# Mutations in an antibody Fv directed at an XRE family transcriptional regulator

The site considered here, on an XRE family transcriptional regulator, poses two chemical problems at once. Its helices expose aliphatic and aromatic side chains flanked by arginines, while a neighbouring loop sets a tryptophan among aspartates. A binder must cover the nonpolar surface without burying charges that lack a partner. Nothing here has been measured: every structure and every effect on binding comes from computational prediction.

Target sequence: MKTLDSKASAILTAIRSIFGLSEAELADLFNVQRTSVIGWREHGIPQSRQASVERVHDLALALQREVISSRIPEIVRTSDAWLDDRTILQTIRNEGAEAVYAYLHRLFAYGG

Starting Fv, heavy and light variable domains: VH: EVQLQESGPGLVKPSETLSLTCTVSGDIIGYLLYNWIRQPPGRALEWMGYISDTGNIKYSLSLRSRITISRDTSKNQYSLRLSSVTAADTAMYYCALGDKPTYAMGYWGQGTTVTVSS VL: DIVLTQSPSSLSASVGDRVTITCRASESVLKPIHDGLHWFQQKPGKAPKLLIYLASKLQSGVPSRFSGSGSGTDFTLTISSLQPEDFATYYCQQTKSTPFTFGQGTKLEIK

Modelled complex:
Amino acid sequence: MKTLDSKASAILTAIRSIFGLSEAELADLFNVQRTSVIGWREHGIPQSRQASVERVHDLALALQREVISSRIPEIVRTSDAWLDDRTILQTIRNEGAEAVYAYLHRLFAYGG
Amino acid sequence: EVQLQESGPGLVKPSETLSLTCTVSGDIIGYLLYNWIRQPPGRALEWMGYISDTGNIKYSLSLRSRITISRDTSKNQYSLRLSSVTAADTAMYYCALGDKPTYAMGYWGQGTTVTVSS
Amino acid sequence: DIVLTQSPSSLSASVGDRVTITCRASESVLKPIHDGLHWFQQKPGKAPKLLIYLASKLQSGVPSRFSGSGSGTDFTLTISSLQPEDFATYYCQQTKSTPFTFGQGTKLEIK
């Protein structure tokens, strides 16, 4: 019988649900193996990863406040010139959540 | 205030290369996508491609084998080269600046006519 | 390629009329949180002028009689009270995916 860390499991499930990710895609988002994510659910998120997981979680919640939730999976998979022709998910994976906040700030402010 | 001006030869022979330059003057804030658009006589607008402020390039698929867009940041200019032209490439050519977050093309040059003829 | 089909291809209307032009996309133009759909006015011999961006946002300096609406695949440009200077051809353009295609245009003639 698996034991779970309730905080880690809740955060990881929220990120996965909001972005519409498989377990493999969730692991890829953090540049880890699926077994690492399983371990995080069971034993907690390692201290070295806590800040990045929290920043991604906050980003997911920010998106949820601004757009219709059913559209978020498509939105995070759409490439954009601001992100150098990468998607939000690719940008998180390669540069971290902070690179995406500037982009979202610009998108929610109408230009011109 | 932002101004764009296309320049280059108005007449190009078939099979040769069409070459145009857009000179951008004024302060550019947020308009970081450098587009080329053309319009054949009496026809709809056709987007050709852009180069971004970071050097990322996108081309129309139908032109991809013949088109090159480049920037000279020191001269505040960007250029279009279209090789192996035919009469079908006769058009009004525009440069236009797109807003990077929205892609909206808010600033256009006046256009320059290029005729492909022997 | 995303195909944009405008309707009608041409129309005539009188000064003061409400005019509606539609643009239908062959697939959704949502990217990422805004519809990448823009409207342009082009007068003979002139460059296009941006009127509406992101489906519904009025460009600076454009009269408020112009408005845009719609989402996803179906979009409308409305001129609430047609003026003599509104004689032009109108284009929609999508910027969801490359190539950034334009509609075939709608020619508006004023009676």
């Amino acid at each position: 019988m698996k034991t779970l860390d309730s905080k880690a499991s809740a955060i990881l499930t929220a990120i996965r649900s909001i972005f519409g990710l498989s377990e493999a895609e969730l692991a890829d988002l953090f540049n880890v193996q699926r077994t690492s994510v399983i371990g995080w659910r069971e034993h907690g998120i390692p201290q070295s990863r806590q800040a990045s997981v929290e920043r991604v979680h906050d980003l997911a919640l920010a998106l949820q406040r601004e757009v219709i939730s059913s559209r978020i999976p498509e939105i995070v998979r759409t490439s954009d010139a601001w992100l150098d022709d990468r998607t939000i998910l690719q940008t998180i994976r390669n540069e971290g959540a902070e690179a995406v906040y500037a982009y979202l700030h610009r998108l929610f402010a109408y230009g011109g | 205030e932002v101004q764009l001006q296309e320049s280059g030869p108005g007449l190009v022979k078939p099979s040769e290369t069409l070459s145009l330059t857009c000179t951008v003057s004024g302060d550019i804030i947020g308009y970081l996508l450098y587009n080329w658009i053309r319009q054949p006589p009496g026809r709809a607008l056709e987007w050709m491609g852009y180069i971004s402020d970071t050097g990322n390039i996108k081309y129309s698929l139908s032109l991809r084998s013949r088109i090159t867009i480049s920037r000279d940041t020191s001269k505040n200019q960007y250029s279009l080269r279209l090789s192996s032209v035919t009469a079908a490439d006769t058009a009004m050519y525009y440069c236009a600046l797109g807003d990077k977050p929205t892609y909206a093309m808010g600033y256009w040059g006046q256009g320059t006519t290029v005729t492909v003829s022997s | 390629d995303i195909v944009l089909t405008q309707s009608p291809s041409s129309l005539s209307a009188s000064v003061g009329d409400r005019v509606t032009i539609t643009c239908r996309a062959s697939e959704s133009v949502l990217k990422p949180i805004h519809d990448g759909l823009h409207w342009f006015q082009q007068k003979p011999g002139k460059a296009p002028k941006l009127l509406i961006y992101l489906a519904s946002k009025l460009q600076s300096g454009v009269p408020s009689r112009f408005s845009g609406s719609g989402s996803g695949t179906d979009f409308t440009l409305t001129i609430s009270s047609l003026q003599p200077e509104d004689f032009a051809t109108y284009y929609c353009q999508q910027t969801k995916s490359t190539p950034f295609t334009f509609g075939q245009g709608t020619k508006l003639e004023i009676k």

Numbering runs sequentially along each chain, and residues labelled heavy or light belong to the antibody. Each trial makes one mutation in the parent, the best design at that point. The first parent is the starting Fv, which the model cannot place on the target with confidence.

Trial 1. By the model's reckoning, the heavy Pro101 to Asp variant is a weaker binder than the parent. The mutation replaces a rigid, nonpolar ring in CDR-H3 with a carboxylate, which is costly to bury. Neither design docks reliably, however, so no contact can be held responsible.

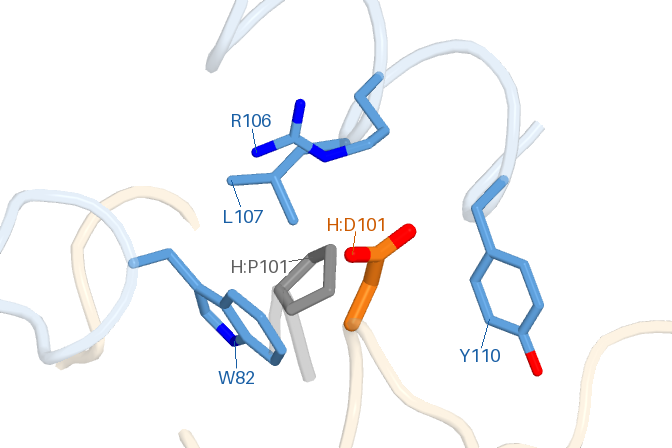
Heavy Pro101 to Asp, with the old side chain in gray, the new one in orange, and target Trp82, Arg106, Leu107 and Tyr110 in blue. In every panel, a dashed line is a polar contact in that particular model; the text goes by what most predictions agree on, which may be fewer bonds.

Trial 2. Heavy Leu33 to His reduces predicted binding. A polar imidazole takes the place of an aliphatic group in CDR-H1. The placement of the Fv remains uncertain, which leaves the cause open, and leucine is retained.

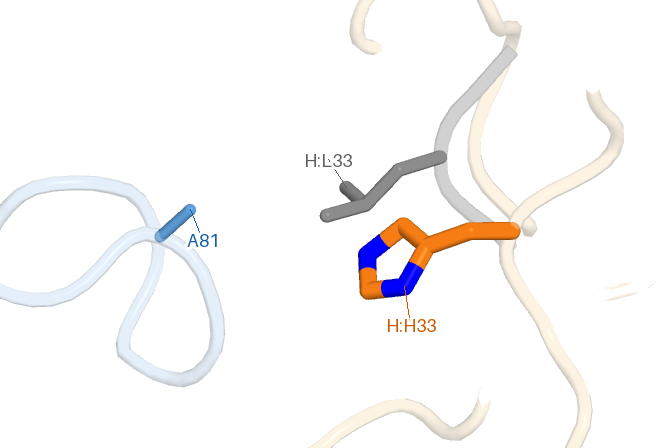
Heavy Leu33 to His, shown with target Ala81.

Trial 3. Modelled binding after light Leu30 to Phe is worse than that of the parent. This CDR-L1 position stays hydrophobic but becomes larger and flatter. No dependable pose exists before or after the mutation to show how the ring is accommodated.

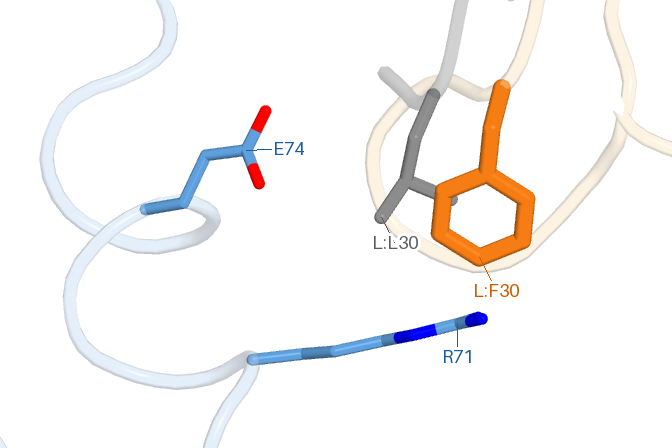
Light Leu30 to Phe, shown with target Arg71 and Glu74.

Trial 4. The heavy Tyr50 to Pro variant is computed to be a weaker binder than the parent. Proline removes both an aromatic ring and a backbone NH from CDR-H2. It may disturb the antibody's own structure, although the docking is too doubtful to support any firm explanation.

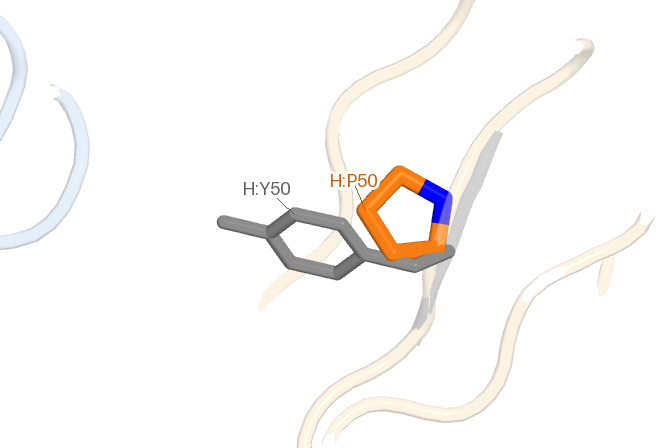
Heavy Tyr50 to Pro, with the old binder overlaid on the new pose and no target residue near enough to draw.

Trial 5. Heavy Tyr103 to Ile lowers expected binding. CDR-H3 gives up a ring and a hydrogen-bonding hydroxyl for a branched hydrocarbon. With the complex still poorly defined, the loss cannot be assigned to either feature.

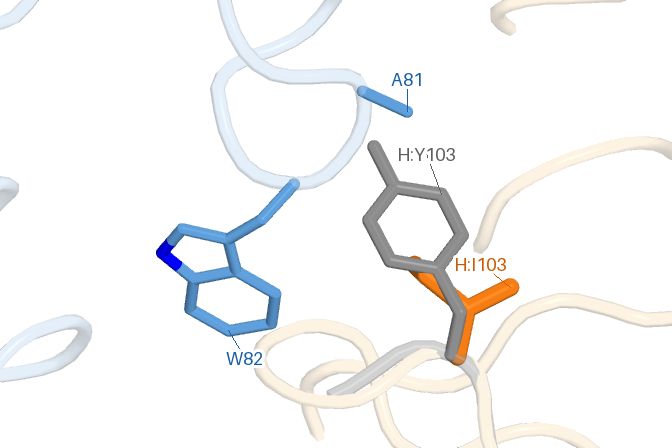
Heavy Tyr103 to Ile, with the old binder overlaid on the new pose and target Ala81 and Trp82 drawn.

Trial 6. After light Leu54 to Phe, predicted binding falls below that of the parent. The added aromatic bulk in CDR-L2 does not settle the Fv onto the target, and there are no trustworthy contacts to compare.

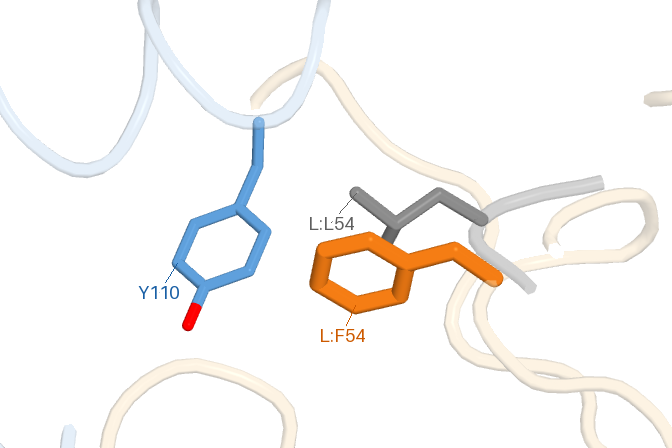
Light Leu54 to Phe, shown with target Tyr110.

Trial 7. The model rates the light His34 to Arg variant a weaker binder than the parent. A compact ring in CDR-L1 becomes a long, positively charged chain. Both poses are uncertain, so the effects of size and charge cannot be separated.

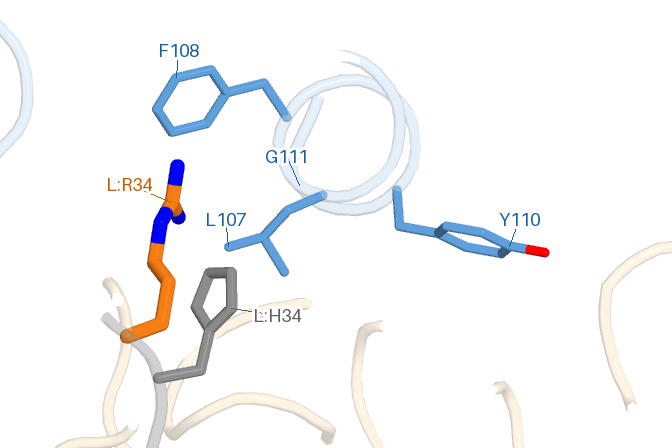
Light His34 to Arg, shown with target Leu107, Phe108, Tyr110 and Gly111.

Trial 8. Light Ile33 to Leu weakens binding in the model. These isomers differ in where the side chain branches, which suggests that shape matters at this CDR-L1 position, though no reliable interface is available to confirm it. The starting Fv remains the parent.

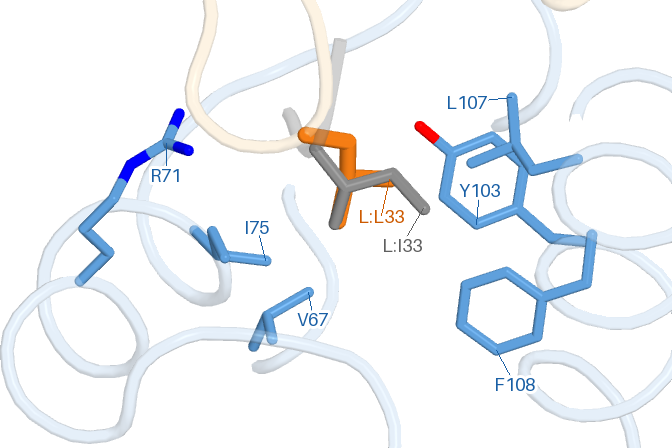
Light Ile33 to Leu, shown with target Val67, Arg71, Ile75, Tyr103, Leu107 and Phe108.

Trial 9. Predicted binding after light Pro32 to Ile is far better than that of the parent. Where the proline design has no settled pose, the variant docks with light Ile32 of CDR-L1 against target Ile75, Thr78, Tyr103 and Leu107, and with its backbone hydrogen-bonded to target Arg71. A branched hydrocarbon suits this largely nonpolar patch, and removing the proline ring may also let the loop adopt a better-fitting conformation. This variant becomes the parent.

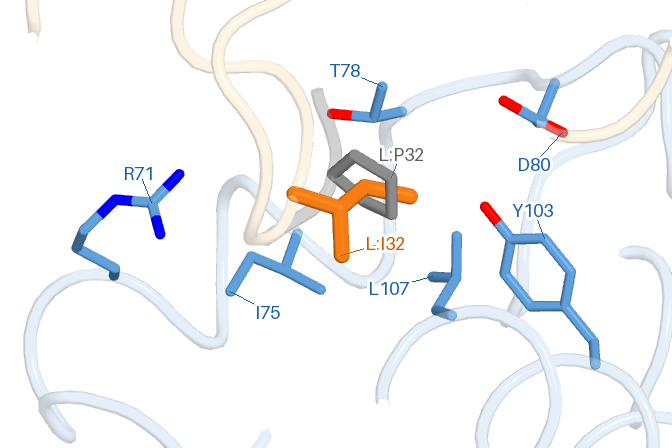
Light Pro32 to Ile, shown with target Arg71, Ile75, Thr78, Asp80, Tyr103 and Leu107.

Trial 10. By the model's estimate, the heavy Thr102 to Met variant is a much weaker binder than the parent. The threonine, in CDR-H3, rests against target Tyr110, whereas with methionine the Fv can no longer be placed confidently. The longer chain may not fit beside the ring, or the loop may depend on threonine for its shape. Threonine stays.

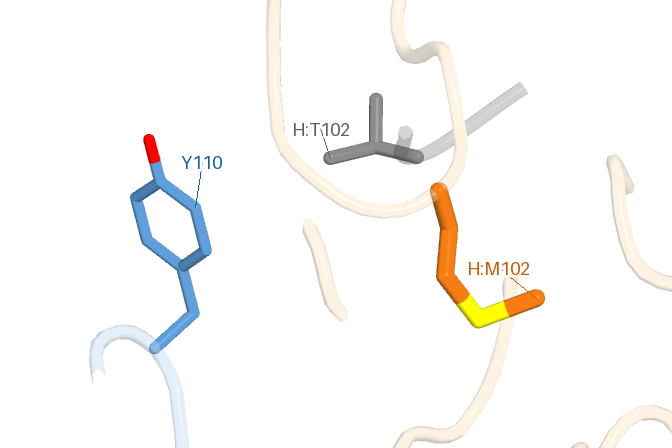
Heavy Thr102 to Met, shown with target Tyr110.

Trial 11. Light Tyr53 to Leu boosts predicted binding. The framework tyrosine only grazes target Tyr110, and the leucine makes no persistent contact with the target, so direct interactions do not account for the gain. A smaller residue may leave neighbouring loops more room to settle. The mutation is carried forward alongside light Ile32.

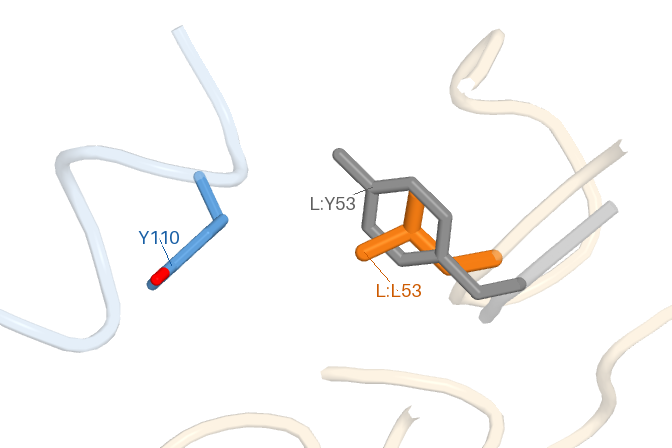
Light Tyr53 to Leu, shown with target Tyr110.

Trial 12. Computed binding after heavy Lys100 to Arg is far worse than that of the parent. The lysine, in CDR-H3, lies along target Ala81 and Trp82 and forms a salt bridge with target Asp84, making use of both its hydrocarbon stem and its charged tip. Arginine keeps these interactions and adds hydrogen bonds to the backbone of Ala81 and Trp82. The contacts therefore do not explain the loss, a reminder that extra hydrogen bonds need not mean a better design. Lysine is kept.

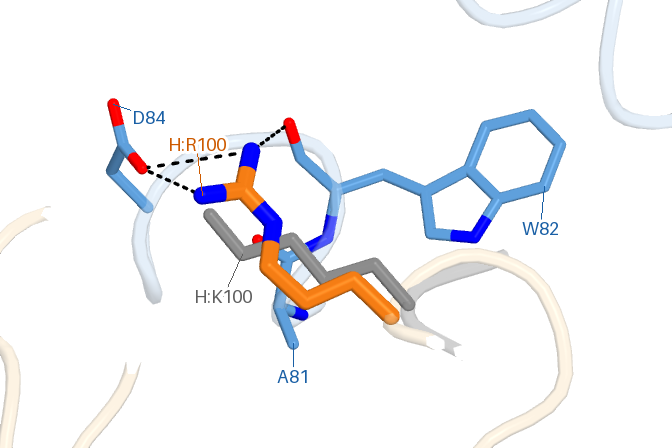
Heavy Lys100 to Arg, shown with target Ala81, Trp82 and Asp84.

Trial 13. The light His34 to Ile variant is predicted to be a much weaker binder than the parent. Histidine hydrogen-bonds to the backbone of target Leu107 while lying against target Tyr110; with isoleucine, confidence in the whole pose is lost. Isoleucine has no polar group to make that bond. Since arginine, which has one, also fares worse in trial 7, the position probably calls for a compact ring as well as hydrogen bonding. The parent is unchanged.

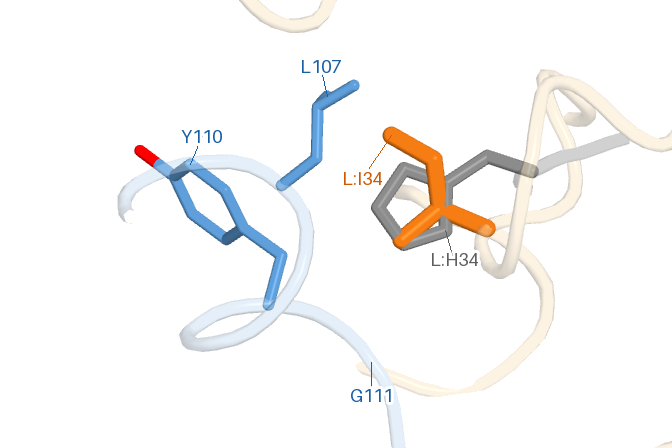
Light His34 to Ile, shown with target Leu107, Tyr110 and Gly111.

Trial 14. Heavy Pro101 to Met improves modelled binding. Proline touches target Trp82, Arg106 and Tyr110, and methionine keeps these partners while reaching target Tyr103 and Leu107. Nearby, light His34 gains packing against Leu107, and light Leu54 loses touch with Tyr110. A flexible, nonpolar chain plausibly fills this aromatic-lined space more completely. The poorer result with aspartate in trial 1, albeit in an earlier parent, suggests that removing proline is not enough in itself. Methionine is adopted.

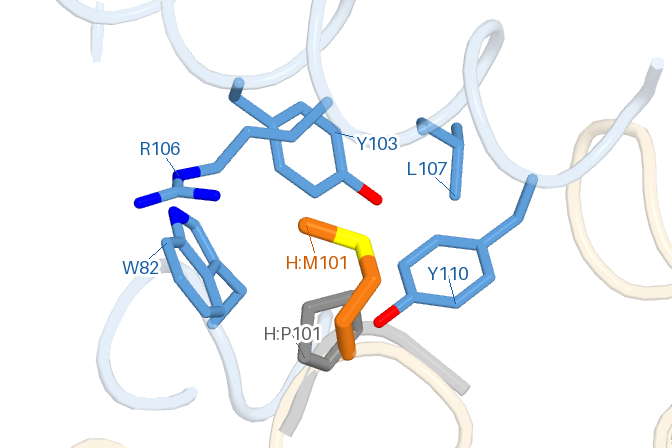
Heavy Pro101 to Met, shown with target Trp82, Tyr103, Arg106, Leu107 and Tyr110.

Trial 15. Expected binding after light Ile33 to Phe is about on par with that of the parent. Isoleucine sits against target Leu107 and Phe108, and the ring extends this coverage to target Val67 and Leu104. Light Ile32 also reaches Leu104, and light Lys31 gains a backbone hydrogen bond to target Arg71. However, light Lys31 loses its packing with target Thr78 and its hydrogen bond to the backbone of target Ser79, while light His34 parts from target Tyr110. The gains and losses appear to cancel, and isoleucine remains.

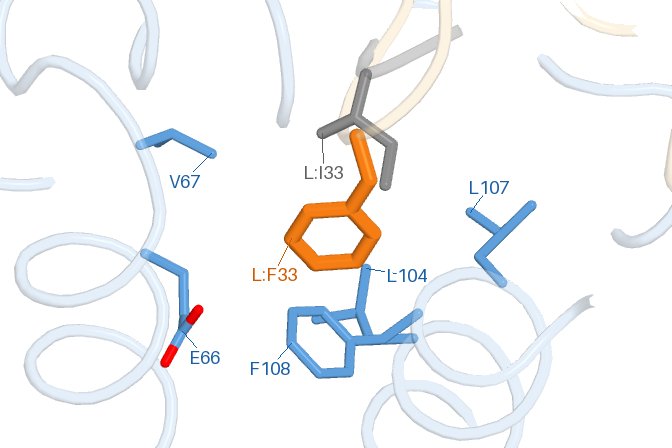
Light Ile33 to Phe, shown with target Glu66, Val67, Leu104, Leu107 and Phe108.

The best design is that of trial 14, which combines light Pro32 to Ile, light Tyr53 to Leu and heavy Pro101 to Met. It is predicted to bind far better than the starting Fv, although its interface is modelled with only moderate confidence.

Final Fv: VH: EVQLQESGPGLVKPSETLSLTCTVSGDIIGYLLYNWIRQPPGRALEWMGYISDTGNIKYSLSLRSRITISRDTSKNQYSLRLSSVTAADTAMYYCALGDKMTYAMGYWGQGTTVTVSS VL: DIVLTQSPSSLSASVGDRVTITCRASESVLKIIHDGLHWFQQKPGKAPKLLILLASKLQSGVPSRFSGSGSGTDFTLTISSLQPEDFATYYCQQTKSTPFTFGQGTKLEIK

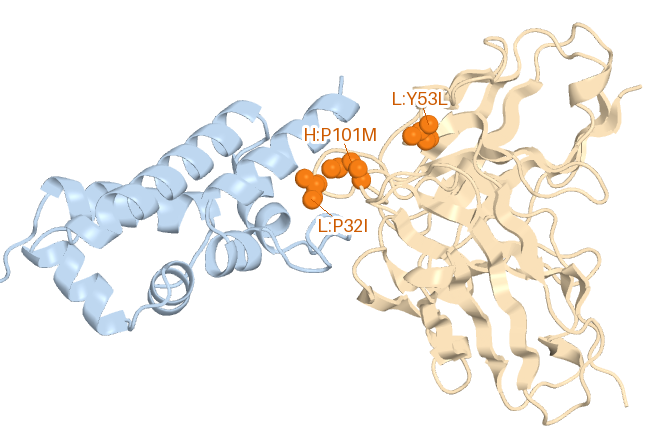
The final complex, with the target in pale blue, the binder in pale orange and the side chains that differ from the start as orange spheres.

On the target's helices, the predictions favor nonpolar side chains of suitable shape: isoleucine at light 32 against Ile75, Tyr103 and Leu107, isoleucine or phenylalanine at light 33 against Leu107 and Phe108, and methionine at heavy 101 between Trp82 and Tyr110. Around target Tyr110 they favor histidine at light 34, threonine at heavy 102, and leucine over tyrosine at light 53.

Along the acidic loop, the modelled interface relies on charged and hydrogen-bonding groups. Heavy Lys100 pairs with target Asp84, and heavy Tyr103 hydrogen-bonds to target Asp80 and the backbone of Ala81. Light Lys31 forms a salt bridge with Asp80 and heavy Thr54 and Asn56 hydrogen-bond to Asp84, although these three positions are untested.

The predictions argue most strongly against proline at light 32, isoleucine at light 34, methionine at heavy 102 and arginine at heavy 100. They also disfavor aspartate at heavy 101, arginine at light 34 and leucine at light 33, on the less certain evidence of designs without a settled pose.